# An antibody Fv against Daphnia D-dopachrome decarboxylase

The surface that this antibody Fv covers on Daphnia D-dopachrome decarboxylase combines helices and loops. The loops present leucine and proline side chains, while the helices offer polar groups, glutamates and a methionine.

Target sequence: MPIITVETNLSYTQFPENFGPELSKFTSETLDKPEERITISLVTDRRMWRNGSDLPMIQIHVSAIGAVSTGQQNSIHAKKFTEFIMEKTSLPIERIFLVFTPLESWQIGKNGTVAF

Starting Fv: VH: QVQLVQSGGEVKKPGASVKVSCKASGYTFTSYAISWVRQAPGQGLEWMGWIDPGDGDTNYEQKFQGRVTMTTDTSTGTAYMELRSLTSDDTAVYYCARSTFFLKDGYIITLMKVWGQGTTVTVSS VL: DIQLTQSPDSLAVSLGERATINCKSSQSLYSSDFGDNGLAWYQQKPGQPPKLLIYWATYRKSGVPDRFSGSGSGTDFTLTISSLQAEDVAVYYCQQYLSLPATFGGGTKVDIK

Here is the predicted structure of the unmutated complex.
Amino acid sequence: MPIITVETNLSYTQFPENFGPELSKFTSETLDKPEERITISLVTDRRMWRNGSDLPMIQIHVSAIGAVSTGQQNSIHAKKFTEFIMEKTSLPIERIFLVFTPLESWQIGKNGTVAF
Amino acid sequence: QVQLVQSGGEVKKPGASVKVSCKASGYTFTSYAISWVRQAPGQGLEWMGWIDPGDGDTNYEQKFQGRVTMTTDTSTGTAYMELRSLTSDDTAVYYCARSTFFLKDGYIITLMKVWGQGTTVTVSS
Amino acid sequence: DIQLTQSPDSLAVSLGERATINCKSSQSLYSSDFGDNGLAWYQQKPGQPPKLLIYWATYRKSGVPDRFSGSGSGTDFTLTISSLQAEDVAVYYCQQYLSLPATFGGGTKVDIK
């Protein structure tokens, strides 16, 4: 049950129209999770600062069961997600940030109950 | 998918004007600036200026101030560059190119990821 | 205005050998707000528009062969072609994009020796 939230101070129209579907497929391949279990949220037009600067930036929150649990896993993921975002936005590496949150199945609610 | 398609080549006499068109497709036209760059035969690349299609704001390189006018038609997604008072020194290929993104407060990054095919303008007496 | 000086003006390299192109800026291209250097490299073949290869000094655009690499920071930048191929014969330009007016280097012509 990967949950991906992309927060940015870029506008919605500065993303390709297929950004969401492509991120979903990319996440499926990168985390080795079924695409039907992936949720994408693109949150644009945020007021964001990094290093005192409000110039363009992106923060990605990647939450998943079993796929983001170690530094070794997350080093691989960080490289791949960063490259994906740079290709789509041309932002420099220094303006792209990732947060990984490992989840247990009981931390995800679906169909009125927890995931198993 | 993102494309910039320019108007055809032109032959002009000294003192005339030329207006080159650049039709954009495959993206939200008002979200990215258009730069114009020229290249004289056997020479390097020379940035002429940019236009913001969202508000019509422009920035022209000093040597073209007073001779160049850049405009857009947002209903057709087309950018235009008009160069007046032509001399033989204006013989060049003229390119349009799309910027990567806008910055807030009108500052733009002039990184040019997508280019038109070029329009040859020949100025001869 | 920021001036970019490329060297050499032309370069002849045997197939499979390394080609090295330098670009020197009159001012630092480092942006503290972006945390990176605003320098791009373009390839131009005869009769074609320029094609972006490298941006932010070191980042290779998708679809560009990995024999192309960019390096450097501040005022000194390098484009390296690790193993020159026949299709790499072109003119190469550096460009800065952090300060208006946008400026290009004078170009470096790369040929097969």
């Amino acid at each position: 049950m990967p949950i991906i939230t992309v927060e940015t101070n870029l506008s919605y129209t500065q993303f390709p129209e297929n950004f969401g579907p492509e991120l979903s497929k990319f996440t499926s391949e990168t985390l080795d999770k079924p695409e039907e279990r992936i949720t994408i949220s693109l949150v644009t037009d945020r007021r964001m600062w990094r290093n005192g600067s409000d110039l363009p930036m992106i923060q990605i929150h990647v939450s998943a069961i079993g796929a983001v649990s170690t530094g070794q896993q997350n080093s691989i993921h960080a490289k791949k997600f960063t490259e994906f975002i740079m290709e789509k936005t041309s932002l420099p590496i220094e303006r792209i940030f990732l947060v990984f949150t490992p989840l247990e199945s009981w931390q995800i609610g679906k169909n009125g109950t927890v995931a198993f | 998918q993102v494309q910039l398609v320019q108007s055809g080549g032109e032959v002009k006499k000294p003192g005339a004007s030329v207006k080159v068109s650049c039709k954009a497709s495959g993206y939200t036209f008002t979200s990215y600036a258009i730069s114009w760059v020229r290249q004289a035969p056997g020479q390097g690349l020379e940035w002429m200026g940019w236009i913001d299609p969202g508000d019509g704001d422009t920035n022209y390189e000093q040597k073209f101030q007073g001779r160049v006018t850049m405009t857009t038609d947002t209903s057709t997604g087309t950018a235009y560059m008009e160069l007046r008072s032509l001399t033989s020194d204006d013989t060049a290929v003229y390119y349009c190119a799309r910027s990567t993104f806008f910055l807030k407060d009108g500052y733009i990054i002039t990184l040019m990821k997508v280019w038109g095919q070029g329009t040859t303008v020949t100025v001869s007496s | 205005d920021i001036q970019l000086t490329q060297s050499p003006d032309s370069l002849a390299v045997s197939l499979g050998e390394r080609a090295t192109i330098n670009c020197k800026s009159s001012q630092s291209l480092y942006s503290s707000d972006f945390g990176d250097n605003g320098l791009a490299w373009y390839q131009q073949k005869p009769g074609q528009p320029p094609k972006l290869l490298i941006y932010w000094a070191t980042y290779r655009k998708s679809g560009v062969p990995d024999r192309f690499s960019g390096s450097g920071s501040g005022t000194d930048f390098t484009l390296t072609i690790s193993s020159l191929q026949a299709e790499d014969v072109a003119v190469y330009y550096c460009q800065q994009y952090l300060s208006l007016p946008a400026t290009f280097g004078g170009g470096t012509k790369v040929d097969i020796k």

Every structure and binding outcome here is a prediction from modelling, not a measurement. Binder residues carry H: or L: for the heavy or light chain, target residues have no prefix, and numbering is sequential along each chain. Each mutant is compared with the parent, the best design so far, and only predicted improvements are carried forward.

## The Q14 edge and the S90 loop

Once H:Y32S + L:Y55N is made, the predicted interaction is severely undermined. In the parent, H:Y32 of CDR-H1 lies against Q14 and hydrogen-bonds to its backbone, while framework residue L:Y55 bonds to the M86 backbone and rests on S90. The shorter replacements probably cannot reach as far, but the mutant has no reliable pose and neither edit can be blamed alone.

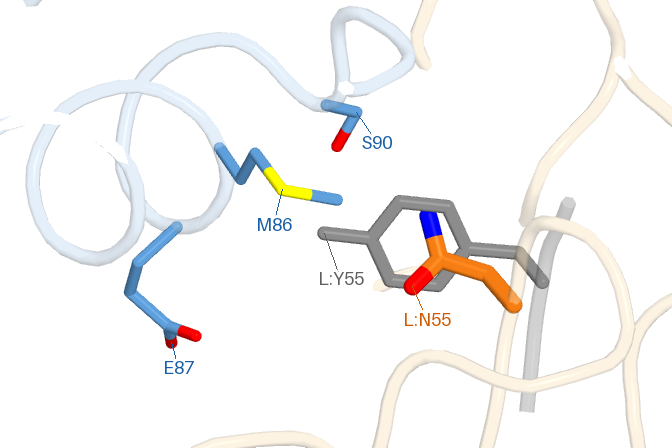
L:Y55N near M86, E87 and S90, with the old side chain gray, the new one orange and target residues blue. These views use one predicted model apiece and draw its polar contacts as dashes; the text follows the consensus of the predictions, so the two can differ.

In the H:Y32F mutant, the modelled hold on the target is essentially unchanged. Phenylalanine gives up the hydrogen bond but stays against Q14, suggesting that the hydroxyl adds little.

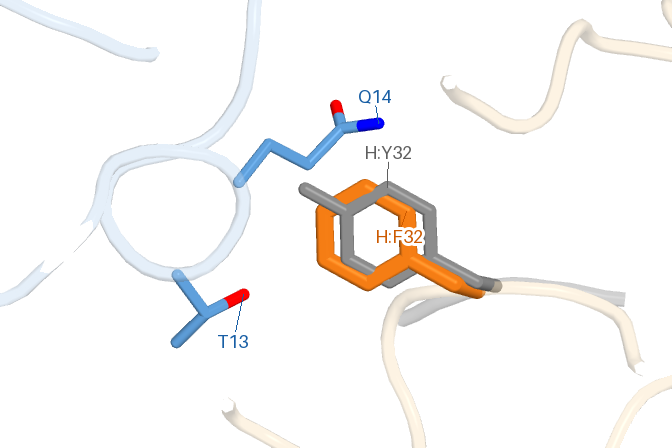
H:Y32F beside T13 and Q14.

The predicted interaction with the H:F102Q + L:W56I mutant suffers greatly. H:F102 of CDR-H3 only grazes Q14 and P56, whereas L:W56 of CDR-L2 bonds to the S90 backbone and covers P92. No trustworthy pose remains. Isoleucine lacks both the indole NH and the broad ring, a plausible cause that this pairing cannot isolate.

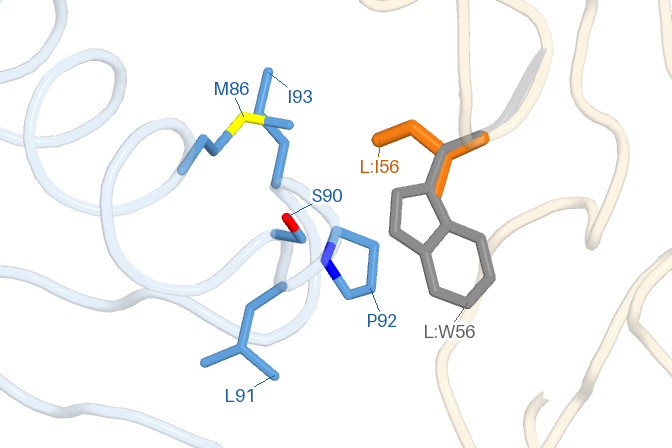
L:W56I laid onto the parent's pose near S90, L91 and P92.

The H:Y32A mutant is predicted to underperform the parent. Alanine loses the steady contact with Q14, and its neighbours loosen too: H:T28 leaves T13, and H:S31 loses its hydrogen bond there. In CDR-H3, H:F101 leaves P56, and new contacts from H:F102 and H:L103 do not compensate. Since phenylalanine is tolerated, the ring appears to be what supports this edge.

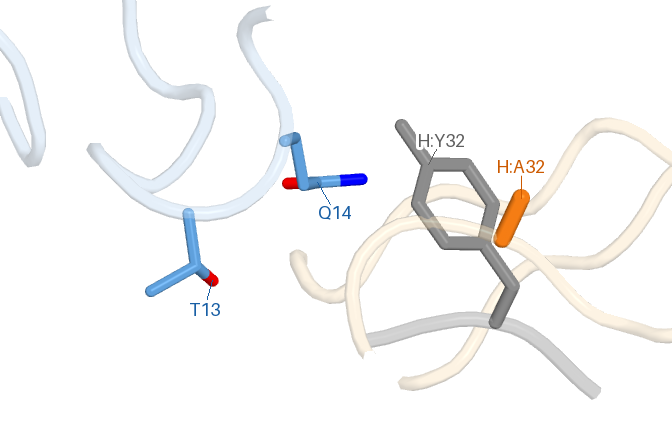
H:Y32A beside T13 and Q14.

According to the structural model, H:T28Y + L:D36L sharply decreases binding. In the parent, H:T28 of CDR-H1 touches T13, and L:D36 of CDR-L1 meets P92 and the like-charged E94. Removing that charge might seem helpful, yet the mutant cannot be placed with confidence. Either the bulky tyrosine or the nonpolar leucine could be responsible.

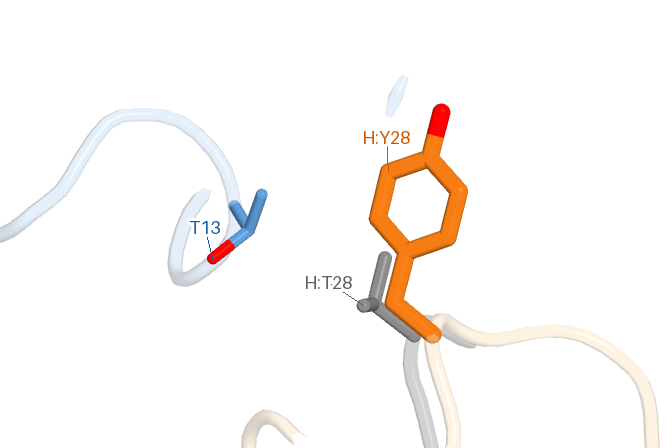
H:T28Y laid onto the parent's pose beside T13.

Against the parent, H:F102Y likely loses on computed binding. The formerly glancing residue now hydrogen-bonds to Q14 through its own backbone, and H:F101 gains contact with T89. These contacts do not explain the loss.

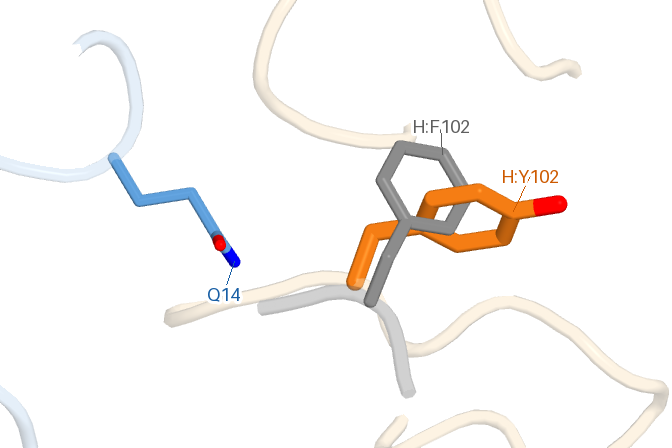
H:F102Y beside Q14.

## The patch around L55, P56 and P92

Once L:F34W is made, the predicted interaction is strengthened, and this mutant becomes the parent. The CDR-L1 ring still covers L55, P56 and P92 and now reaches R95. Meanwhile, L:D36 loses its contact with E94. The gain may come from a broader ring on a nonpolar patch, from less repulsion between the two acids, or from both.

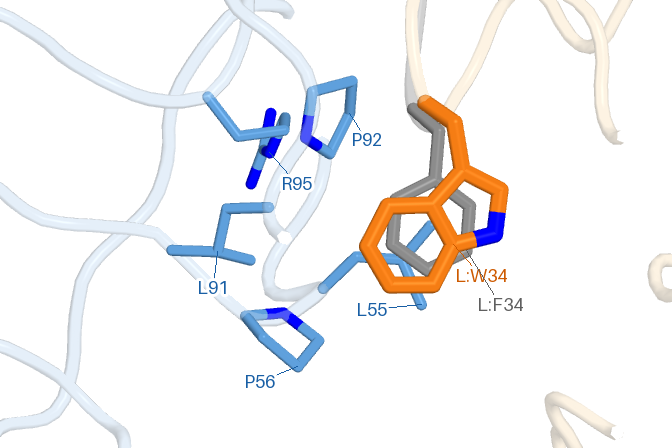
L:F34W among L55, P56, P92 and R95.

In the L:W34F + L:S62Y mutant, the modelled hold is far weaker, with no dependable pose. The first edit merely restores the starting phenylalanine, which supports a pose, so suspicion falls on the second. L:S62 of CDR-L2 sits against E87 and bonds to it through the binder's backbone, an arrangement that a rigid ring may disturb.

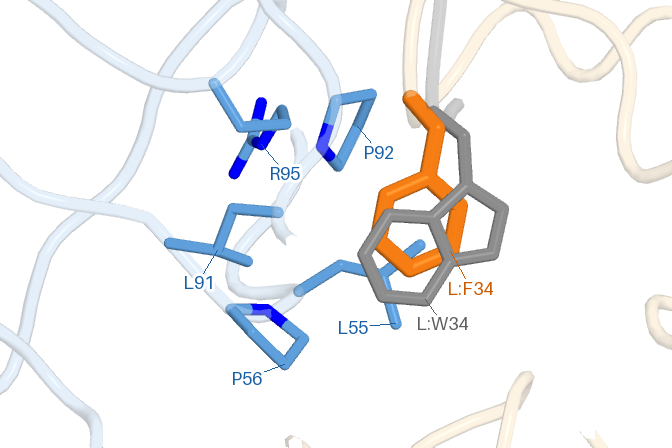
L:W34F among L55, P56, P92 and R95.

The predicted interaction with the L:W34R mutant suffers heavily, and the model finds no convincing placement. Arginine would put a flexible, charged side chain on leucine and prolines, close to the positive R95. This site seems to need an uncharged aromatic face.

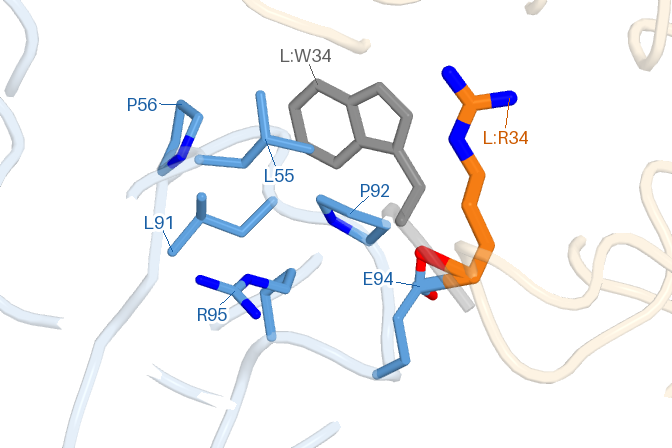
L:W34R near L55, P56, P92, E94 and R95.

The H:F101W mutant's computed binding parallels the parent's. Phenylalanine at this CDR-H3 position only skims the target in the current parent, while tryptophan lies against L10, P56, T89, S90 and L91. However, L:D36 again approaches E94, and that repulsion may offset the added contact.

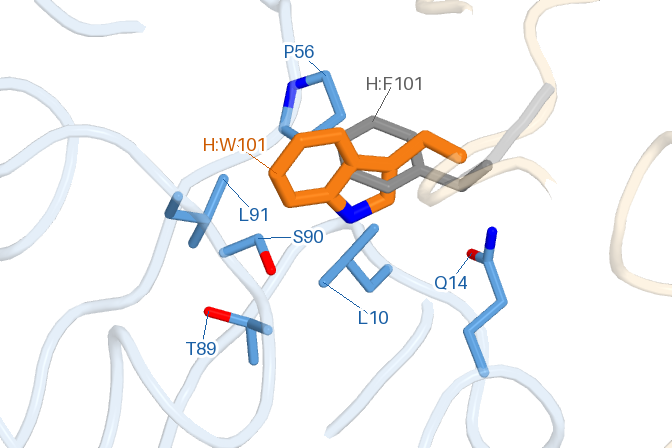
H:F101W among L10, P56, T89, S90 and L91.

## The E83 to E87 helix and the adjoining loop

According to the structural model, H:T100V + L:S62R leaves binding about the same. Valine settles against S90, which the CDR-H3 threonine only brushes. Arginine keeps contact with E87 but loses the backbone hydrogen bond, and no salt bridge appears despite the opposite charges. The edits may be individually neutral or may cancel.

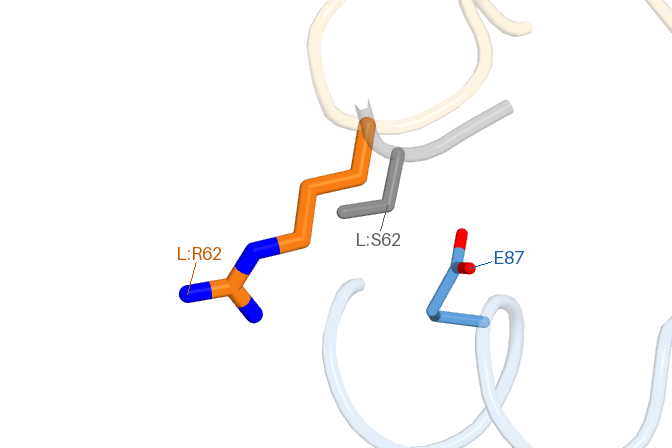
L:S62R beside E87.

Against the parent, L:Y55M + L:Y59F likely wins on predicted binding, and both edits are carried forward. L:M55 keeps the S90 contact while giving up the bond to the M86 backbone. In CDR-L2, L:F59 stays on M86 and trades I93 for E83. Shedding two hydroxyls may lower the cost of excluding water here, although the edits' separate contributions are unknown.

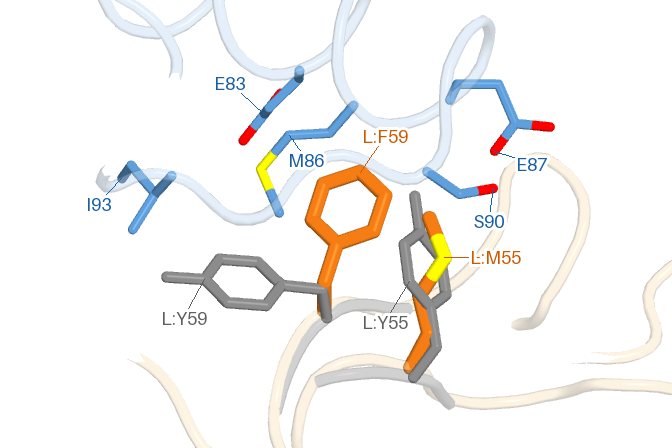
L:Y55M + L:Y59F near E83, M86, E87, S90 and I93.

Once L:W56V + L:S62Y is made, the computed interaction is badly undermined, leaving no credible pose. Valine cannot reproduce the tryptophan's side-chain bond to the S90 backbone and offers less surface to L91 and P92. Yet the tyrosine facing E87 is already suspect, so the loss cannot be assigned to valine alone.

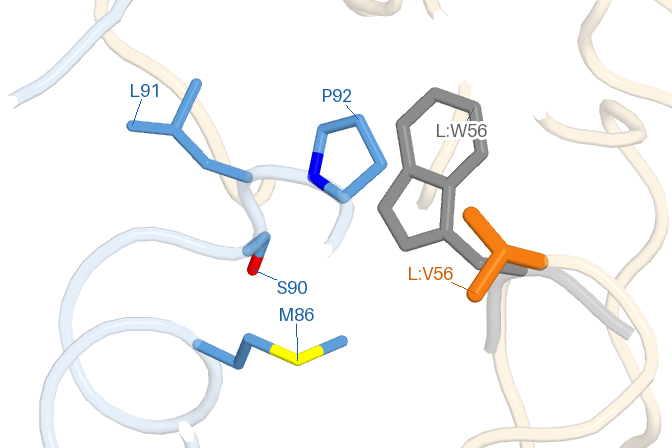
L:W56V laid onto the parent's pose near M86, S90, L91 and P92.

In the H:T100I mutant, the expected hold on the target is about the same. Both threonine and isoleucine touch S90, suggesting that a branched side chain serves here with or without a hydroxyl.

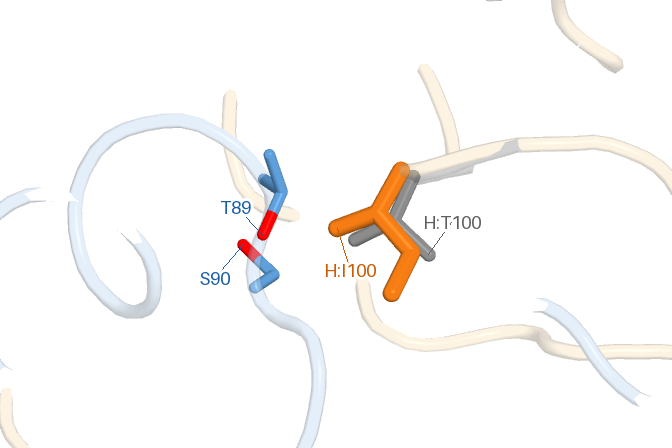
H:T100I beside T89 and S90.

## The heavy-chain loops over T13, Q14 and L55

The predicted interaction with the H:Y32F + H:D105Y mutant benefits, making it the parent. H:F32 rests against Q14 in place of the tyrosine's hydrogen bond, while position H:105 in CDR-H3 has no steady target contact before or after. H:Y32F alone is neutral in the starting design, which hints at an indirect effect of H:D105Y through loop shape or charge. The background has changed, however, and the contacts do not settle the cause.

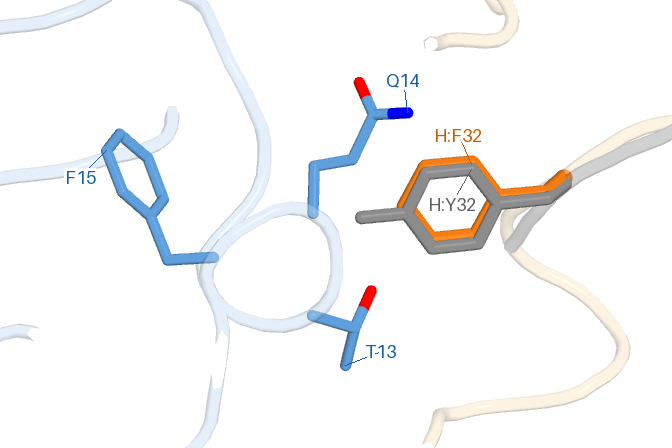
H:Y32F beside T13, Q14 and F15.

The H:S31N + H:L111F mutant underperforms the parent in modelled binding. H:S31 of CDR-H1 hydrogen-bonds to T13 and, through its own backbone, to Q14. Asparagine bonds to the T13 backbone and loses the Q14 link. In CDR-H3, H:F111 meets S90 more fully than leucine does, but H:T28, H:F32 and H:T100 lose their contacts with T13, Q14 and S90, respectively. Extra bulk at either site may displace these neighbours.

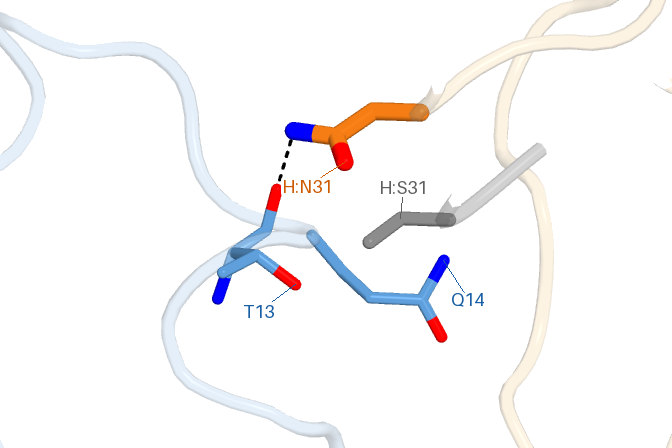
H:S31N beside T13 and Q14.

According to the structural model, H:L103N + H:Y107H leaves binding essentially unaffected. These CDR-H3 positions still touch P56 and L55, respectively, so they appear to accept more polar side chains.

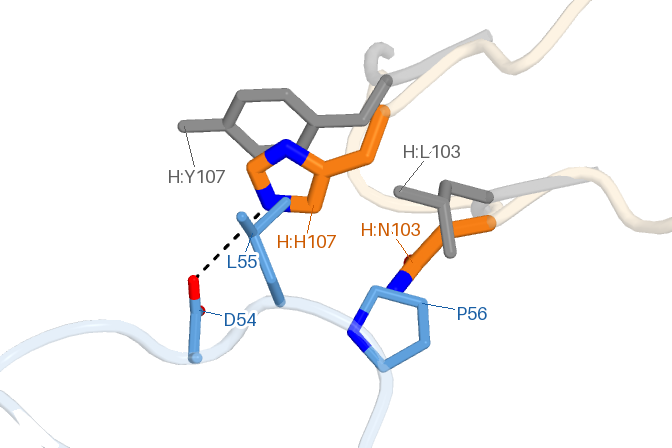
H:L103N + H:Y107H near D54, L55 and P56.

## The interface as a whole

The best design carries H:Y32F + H:D105Y + L:F34W + L:Y55M + L:Y59F. It is predicted to bind far better than the starting Fv, with moderate confidence in the modelled interface.

Final Fv: VH: QVQLVQSGGEVKKPGASVKVSCKASGYTFTSFAISWVRQAPGQGLEWMGWIDPGDGDTNYEQKFQGRVTMTTDTSTGTAYMELRSLTSDDTAVYYCARSTFFLKYGYIITLMKVWGQGTTVTVSS VL: DIQLTQSPDSLAVSLGERATINCKSSQSLYSSDWGDNGLAWYQQKPGQPPKLLIMWATFRKSGVPDRFSGSGSGTDFTLTISSLQAEDVAVYYCQQYLSLPATFGGGTKVDIK

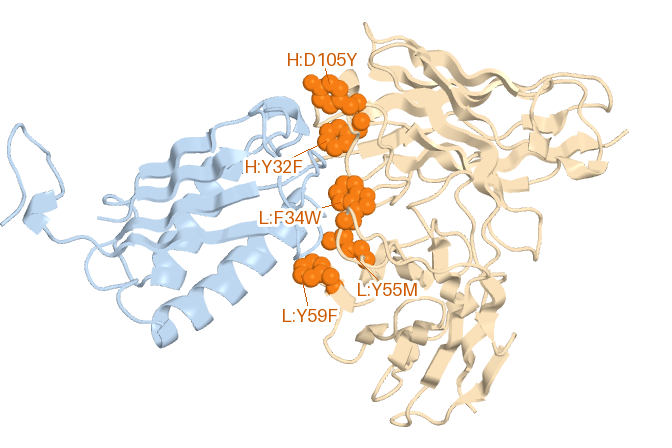
The final complex, with the target pale blue, the binder pale orange and side chains that differ from the start as orange spheres.

The predictions favor broad aromatic faces over the target's leucine and proline residues. Tryptophan is the best residue tried at L:34, and L:W56 looks worth keeping for its bond to the S90 backbone, although it is only changed in pairs. Along the helix and adjoining loop, they favor nonpolar L:M55 and L:F59 together. H:K113, which bonds to S90 and the E87 backbone, remains untested.

At the T13 and Q14 edge, the predictions favor a ring at H:32 and, less certainly, a small serine at H:31. Tyrosine at H:105 is favored in company with H:F32, while H:100, H:101, H:103 and H:107 tolerate the replacements tried.

They argue against arginine at L:34, alanine at H:32, tyrosine at L:62 or H:102, and the pair H:T28Y + L:D36L. Overall, well-placed nonpolar surface appears to serve this target better than simply adding contacts or hydrogen bonds.